Side-chain swaps in a minibinder against a DUF3617 family protein

The target is a DUF3617 family protein from Sphingomonadales.

Target sequence: MAAAVAGTLLLAPAAAQSPSMAMLGTLQTGQWDIRYREGSAATRLCVRTGREFIQLKHGGAGACSRFVVEDAPGMVTVQYTCRGNGYGRTSIRRETPALVQIESQGIADGQPFALTAEARRTGACR

Starting binder: LNVKMDPELEEYFRELEKIIKKGVKIVEKSGSEEDLRRLLNKLWRAHKEFWKKHPEKFFDAARILDHLLQKALEENPPLFRFTQRLFRRNQ

Structure prediction before any mutation:
Amino acid sequence: MAAAVAGTLLLAPAAAQSPSMAMLGTLQTGQWDIRYREGSAATRLCVRTGREFIQLKHGGAGACSRFVVEDAPGMVTVQYTCRGNGYGRTSIRRETPALVQIESQGIADGQPFALTAEARRTGACR
Amino acid sequence: LNVKMDPELEEYFRELEKIIKKGVKIVEKSGSEEDLRRLLNKLWRAHKEFWKKHPEKFFDAARILDHLLQKALEENPPLFRFTQRLFRRNQ
């Protein structure tokens, strides 16, 4: 921890260096249904922050880090890396606070992937 | 990875090489997060445009991009350390 921080820009304020991804905070919380264009079975996701959409392919992989490459009122694009299991680049476009379009590409489990999904809020998380 | 058997993949490979060569010099000189963001966006735009034109070549194109990204990091230790710090900071 301390050694990894020694060469960093600790002097920079966290807010000044980390894009907020404010658009994701405008999404309604609750349960969302996710439908994939590639024909995979639909999935469900309990959304609390909107960041749950970033890693649809990799899921809750524990060693993933993020780098925001676009942060606009209607669209967020994030590159993420998952230690030992590839990486992805995800774009999330908001159509309404309850409807988003997701594109994600990268490497997972040693294989290229591409997914396109539409996610829609359907109710409360249960 | 045999790009010489496919002219479209060979052209794509060389396009990405040019983007990386120029972009790495810029990022290493500036140390700028914004310049890294621009480099990554330019690479992925080229990849997305290639995939749109040649959807049947997605696997090969994705492996080329992956190979060239890894090669760039291996050949440029300052770039590797810089990117590690940025990604770690955003965990």

All structures and outcomes here are computed, with each effect inferred by comparing predicted interfaces rather than measured.

The first mutant is L86K, in the binder's fourth helix, where the leucine rests on target F67. The swap is predicted to make the binder far less sticky, and no reliable binding arrangement emerges. A charged lysine is probably a poor partner for an aromatic ring that leucine helps cover.

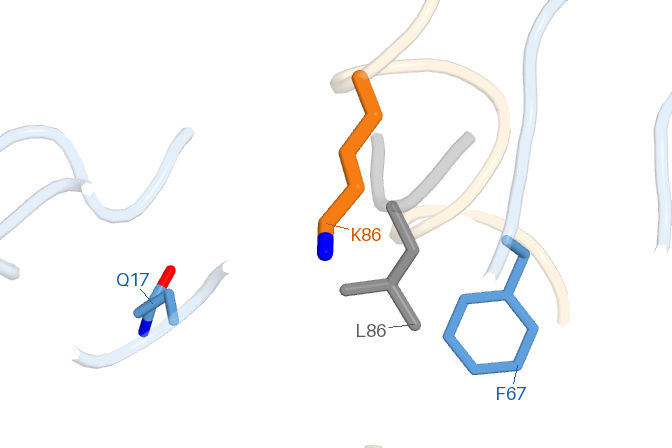
L86K is overlaid on the earlier pose near target Q17 and F67, with the old side chain gray, the new one orange and target residues blue. Throughout, dashed lines are the polar contacts of just the one model drawn; the description keeps to bonds found in a majority of the models.

Next is L40F, in the second helix, where the leucine lies against target F67 and Q79. With this swap, binding is expected to weaken sharply. The complex becomes uncertain; since phenylalanine is also hydrophobic, its size or shape is the likely trouble.

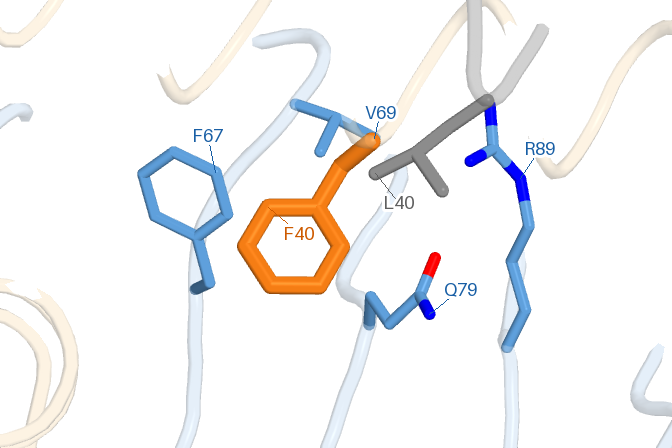
L40F is shown with target F67, V69, Q79 and R89.

In E33F+F58V+R63I, the original E33 touches target F67, F58 lies on target P112, F113 and A114, and R63 meets target P112 while hydrogen-bonding to the G110 backbone. Predicted affinity is badly compromised. Valine covers less surface and isoleucine's side chain cannot hydrogen-bond, but no dependable structure tells us which swap matters.

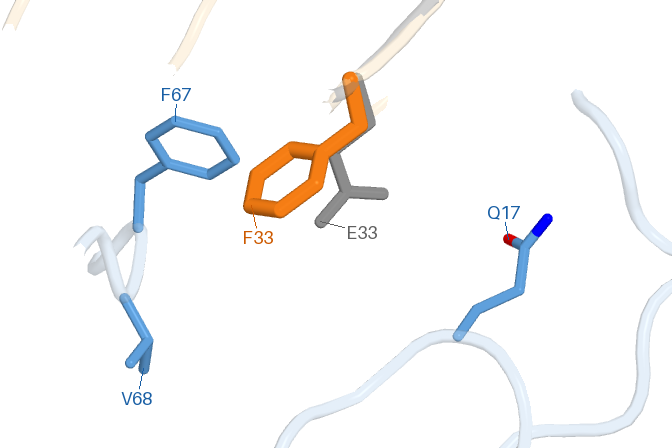
E33F is overlaid on the earlier pose near target Q17, F67 and V68.

Consider K48H+D66R+R85K. Binder K48 forms a salt bridge with target E103, D66 hydrogen-bonds to target Y87 and touches it and I107, and R85 has no steady partner. In silico, this is a major downgrade, with no settled pose. Replacing a short acid with a long base at 66 may contribute, though that swap is not isolated.

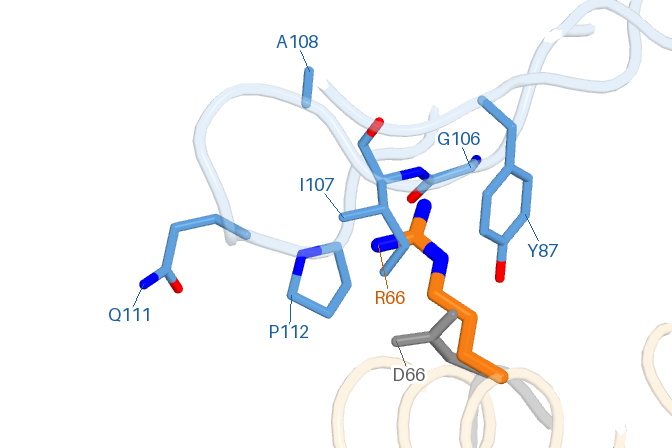
D66R is overlaid on the earlier pose near target Y87, I107 and P112.

Now take R37A+H47K+F58K. Binder R37 lies along target F67 and V69 and hydrogen-bonds to the V68 backbone, H47 hydrogen-bonds to target Q105, and F58 covers target P112 through A114. Modelled binding gets much worse, and the binder cannot be placed reliably. Losing arginine's reach or phenylalanine's ring could each be costly.

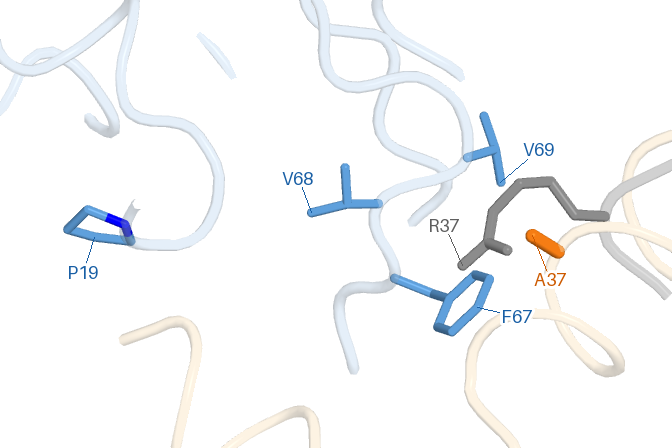
R37A is shown with target P19, F67, V68 and V69.

L36R+L40R+F59Y changes both second-helix leucines that touch target F67, plus a phenylalanine resting on target P112. The mutant is predicted to be a far poorer binder. Its pose is unresolved, but crowding positive charges into a hydrophobic patch is a plausible cause.

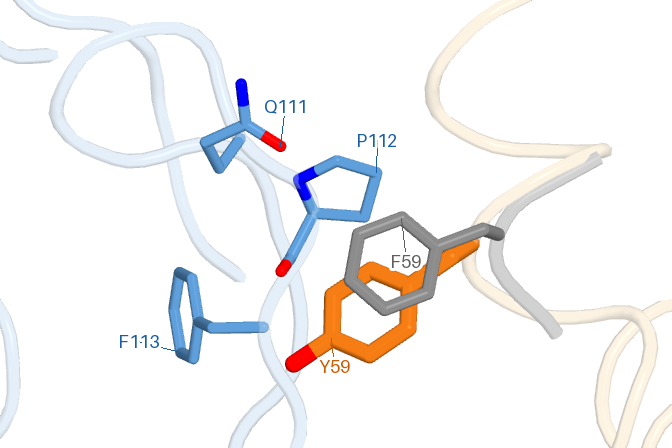
F59Y is overlaid on the earlier pose near target Q111, P112 and F113.

R37V+D66H+L69F replaces the arginine that bonds to the target V68 backbone, the aspartate that bonds to target Y87, and a leucine that only grazes Y87. Together they leave the modelled binder much less sticky. No trustworthy complex results, so lost hydrogen bonds are only one possible explanation.

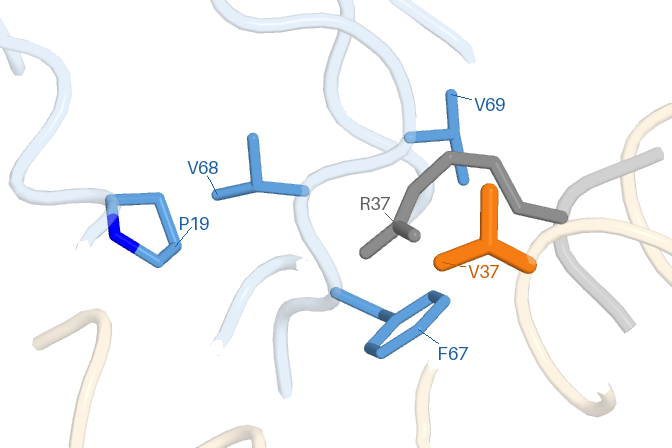
R37V is shown with target P19, F67, V68 and V69.

L36M alters just one of the leucines on target F67. With it, binding is expected to weaken. Methionine still reaches F67, but the binder shifts, gaining contacts with target V69, I107 and C64 while W51 leaves target A114, R63 leaves target P112 and F87 leaves target T81. Leucine's branched shape may seat the helix better.

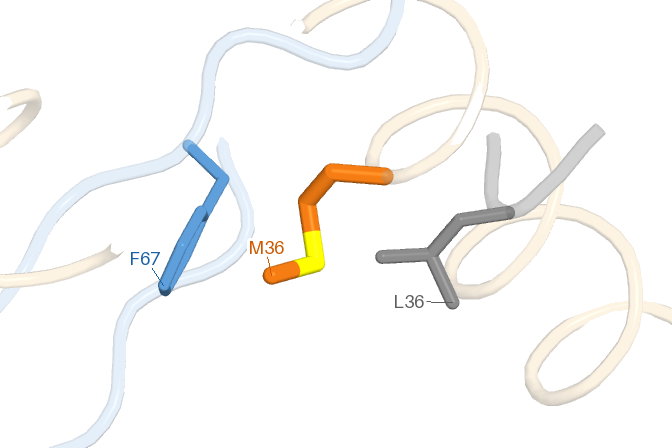
L36M is shown with target F67.

R63Y sits in the third helix, where arginine touches target P112 and hydrogen-bonds to the target G110 backbone. Predicted affinity improves. Tyrosine keeps both interactions, and a shift in pose brings binder W44 onto target Y87. A rigid ring probably suits proline well, while the hydroxyl preserves the hydrogen bond. This mutant becomes the incumbent, the best design so far and the base for further swaps.

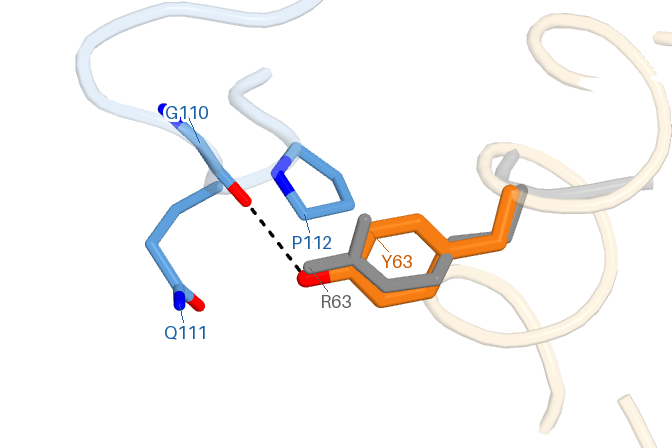
R63Y is shown with target G110, Q111 and P112.

L40D returns to the leucine against target F67 and Q79. Computationally, it is a severe downgrade, without a credible pose. Aspartate would remove hydrophobic surface and bury a charge; taken with L40F, this suggests that both shape and polarity matter here.

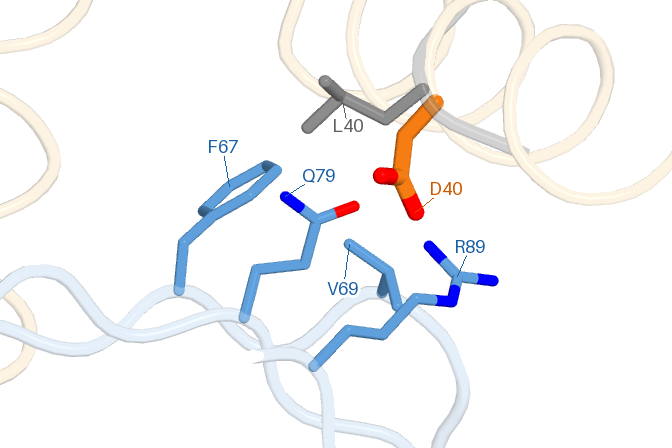
L40D is overlaid on the earlier pose near target F67, V69, Q79 and R89.

N90D lies in the binder's tail, where asparagine now only brushes target R51. Predicted binding gets better. Aspartate also scarcely reaches R51, while binder L69 gains target Y87 and F58 loses target Q105. Attraction to the arginine is conceivable, but the contacts do not explain the gain. N90D joins the incumbent.

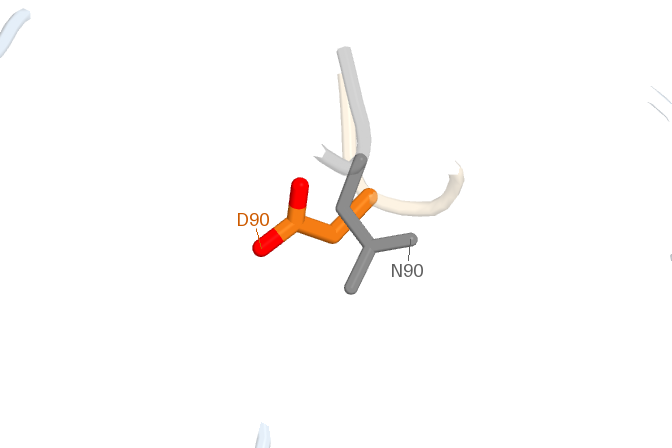
N90D is shown with no target residue close enough to draw.

A62V+L79F+F80R changes a third-helix alanine on target P112 and two fourth-helix residues with no steady target contact. The mutant is computed to be an improved binder. V62 reaches target I107 as well as P112, binder Y63 also meets I107, L40 gains target V69, and F58 regains target Q105. The K48 salt bridge and binder L69's contact with target Y87 disappear. Valine plausibly fills a hydrophobic gap, but it is never tested alone. All three swaps enter the incumbent.

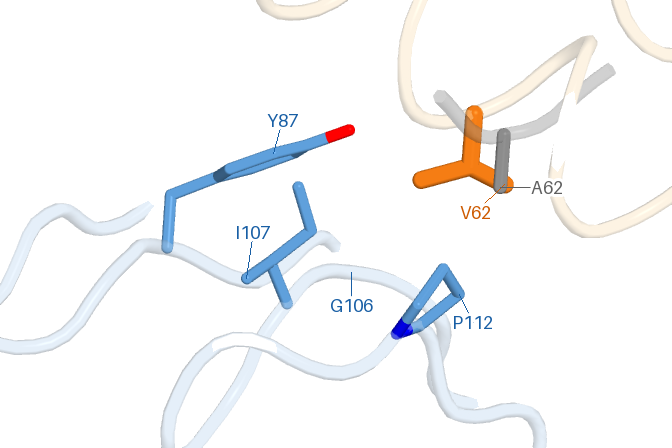
A62V is shown with target Y87, G106, I107 and P112.

L40K replaces a leucine that now touches target F67, V69 and Q79. The prediction is a much less sticky binder with no well-defined placement. As with aspartate, a charge seems ill suited to this largely nonpolar spot.

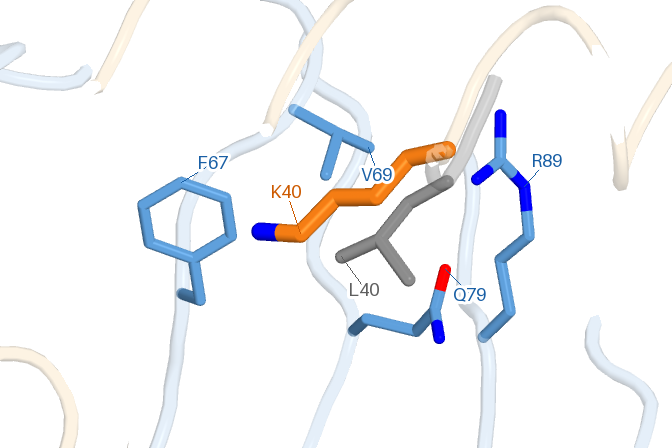
L40K is overlaid on the earlier pose near target F67, V69, Q79 and R89.

F87L changes a tail residue spread across target S65, R66, F67, Q79 and T81. Binding is expected to fall steeply. Leucine retains only S65, and binder Q91 loses its backbone hydrogen bond and packing with target R66. The broad ring apparently spans these strands and steadies the tail as leucine cannot.

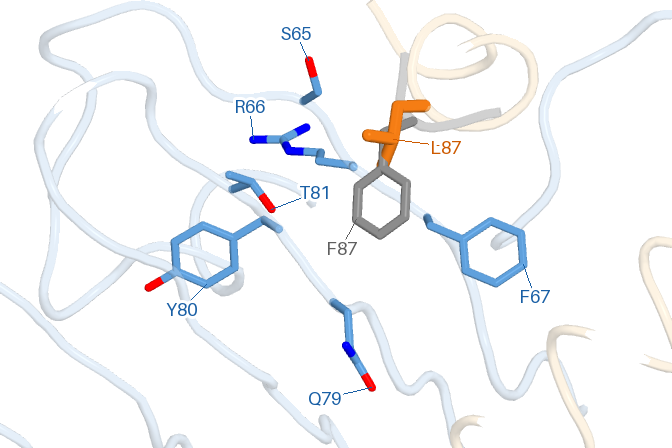
F87L is shown with target S65, R66, F67, Q79, Y80 and T81.

N41S, in the second helix, replaces an asparagine that hydrogen-bonds to target R89 and the target V69 backbone. Modelled affinity is heavily compromised. Serine hardly reaches either partner, and binder Y63 and Q91 lose contacts with target I107 and R66, respectively. Serine is polar, but probably too short to bridge this gap.

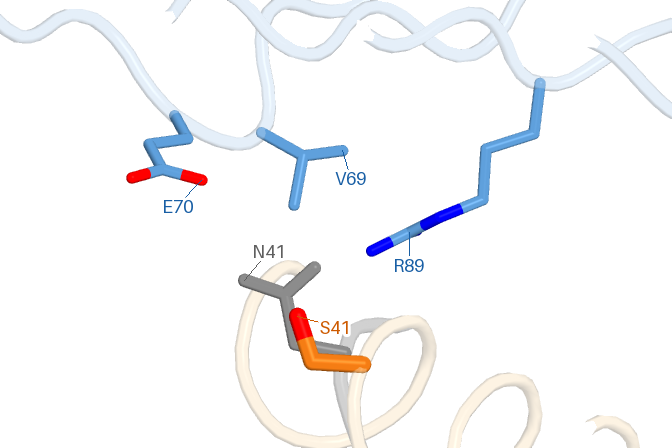
N41S is shown with target V69, E70 and R89.

In E33L+L36K+Q91W, the original E33 and L36 touch target F67, while Q91 packs against and hydrogen-bonds to target R66. In silico, the mutant is a large downgrade. L33 and K36 still touch F67, but W91 moves to target R51. Binder R88 loses its backbone bond to target R66, F87 leaves target Q79, and F58 leaves target P112. A displaced tail or the charge at 36 could be responsible.

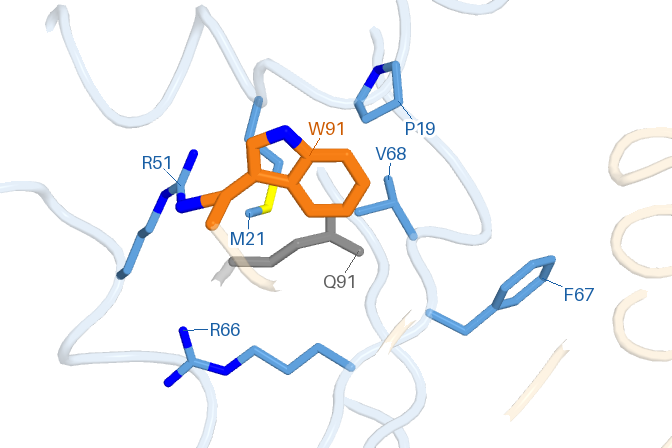
Q91W is shown with target M21, R51, R66 and F67.

F87N revisits the ring lying across target S65, R66, F67, Q79 and T81. Predicted binding gets far worse. Asparagine, like leucine, keeps only S65. The pose shifts, bringing binder V62 to target G106, while R88 and Q91 lose backbone bonds to target R66 and F58 leaves target P112. Polar or not, a smaller side chain seems unable to hold the tail in place.

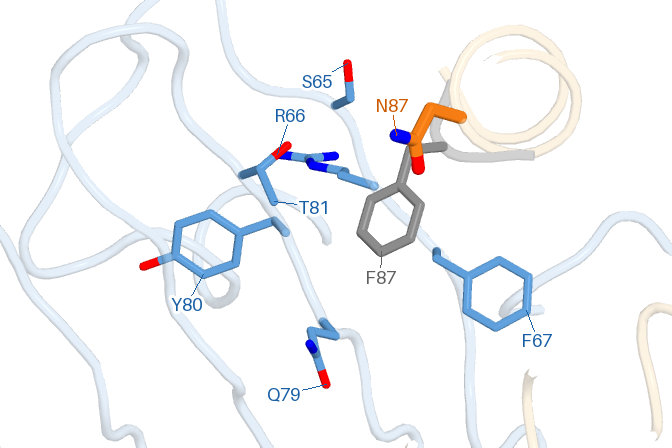
F87N is shown with target S65, R66, F67, Q79, Y80 and T81.

F59S+H67Y+P78E replaces a phenylalanine on target P112 and two binder residues without steady partners. The mutant is predicted to bind about as well as the incumbent, which stays. S59 only skims P112, and binder Y67 and E78 make no lasting contact. The ring at 59 may be dispensable, unless the other swaps compensate.

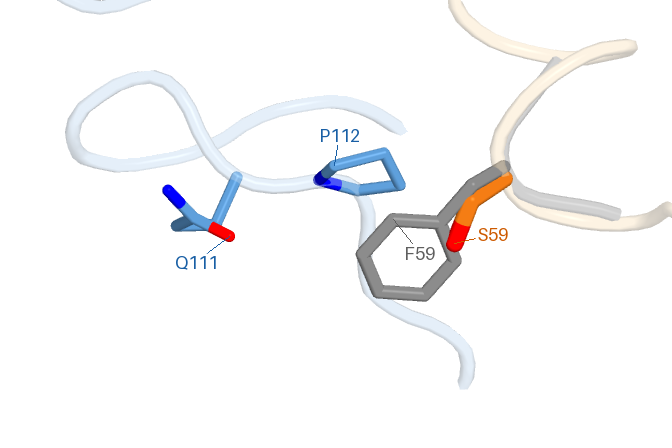
F59S is shown with target Q111 and P112.

The best design is therefore A62V+R63Y+L79F+F80R+N90D, predicted to bind far better than the start, with a confidently modelled interface.

Final binder: LNVKMDPELEEYFRELEKIIKKGVKIVEKSGSEEDLRRLLNKLWRAHKEFWKKHPEKFFDAVYILDHLLQKALEENPPFRRFTQRLFRRDQ

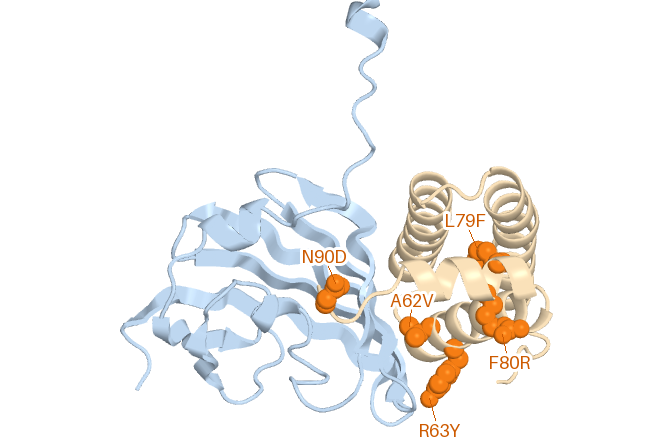
The final complex shows the target in pale blue and the binder in pale orange, with changed side chains as orange spheres.

The predictions favor close hydrophobic cover for target F67, supplied by binder leucines 36, 40 and 86. They disfavor a charge at 40 or 86, an aromatic ring at 40, and even methionine at 36. Nearby, they favor phenylalanine at binder 87 to span the strands while the tail hydrogen-bonds to the target R66 backbone, and asparagine at 41 to reach target V69 and R89. The smaller side chains tried at these two positions are best avoided.

Around target I107 and P112, the predictions favor tyrosine at binder 63, combining a ring with a hydrogen bond to target G110. Valine at 62 fits the same patch, though its benefit is inferred from a combined mutant, and aspartate at 90 is favored for unclear reasons. Binder R37, H47, F58 and D66 look worth keeping but are changed only in groups, and W44 and W51 contribute contacts without being tested. The ring at 59 and the salt bridge at 48 appear less essential.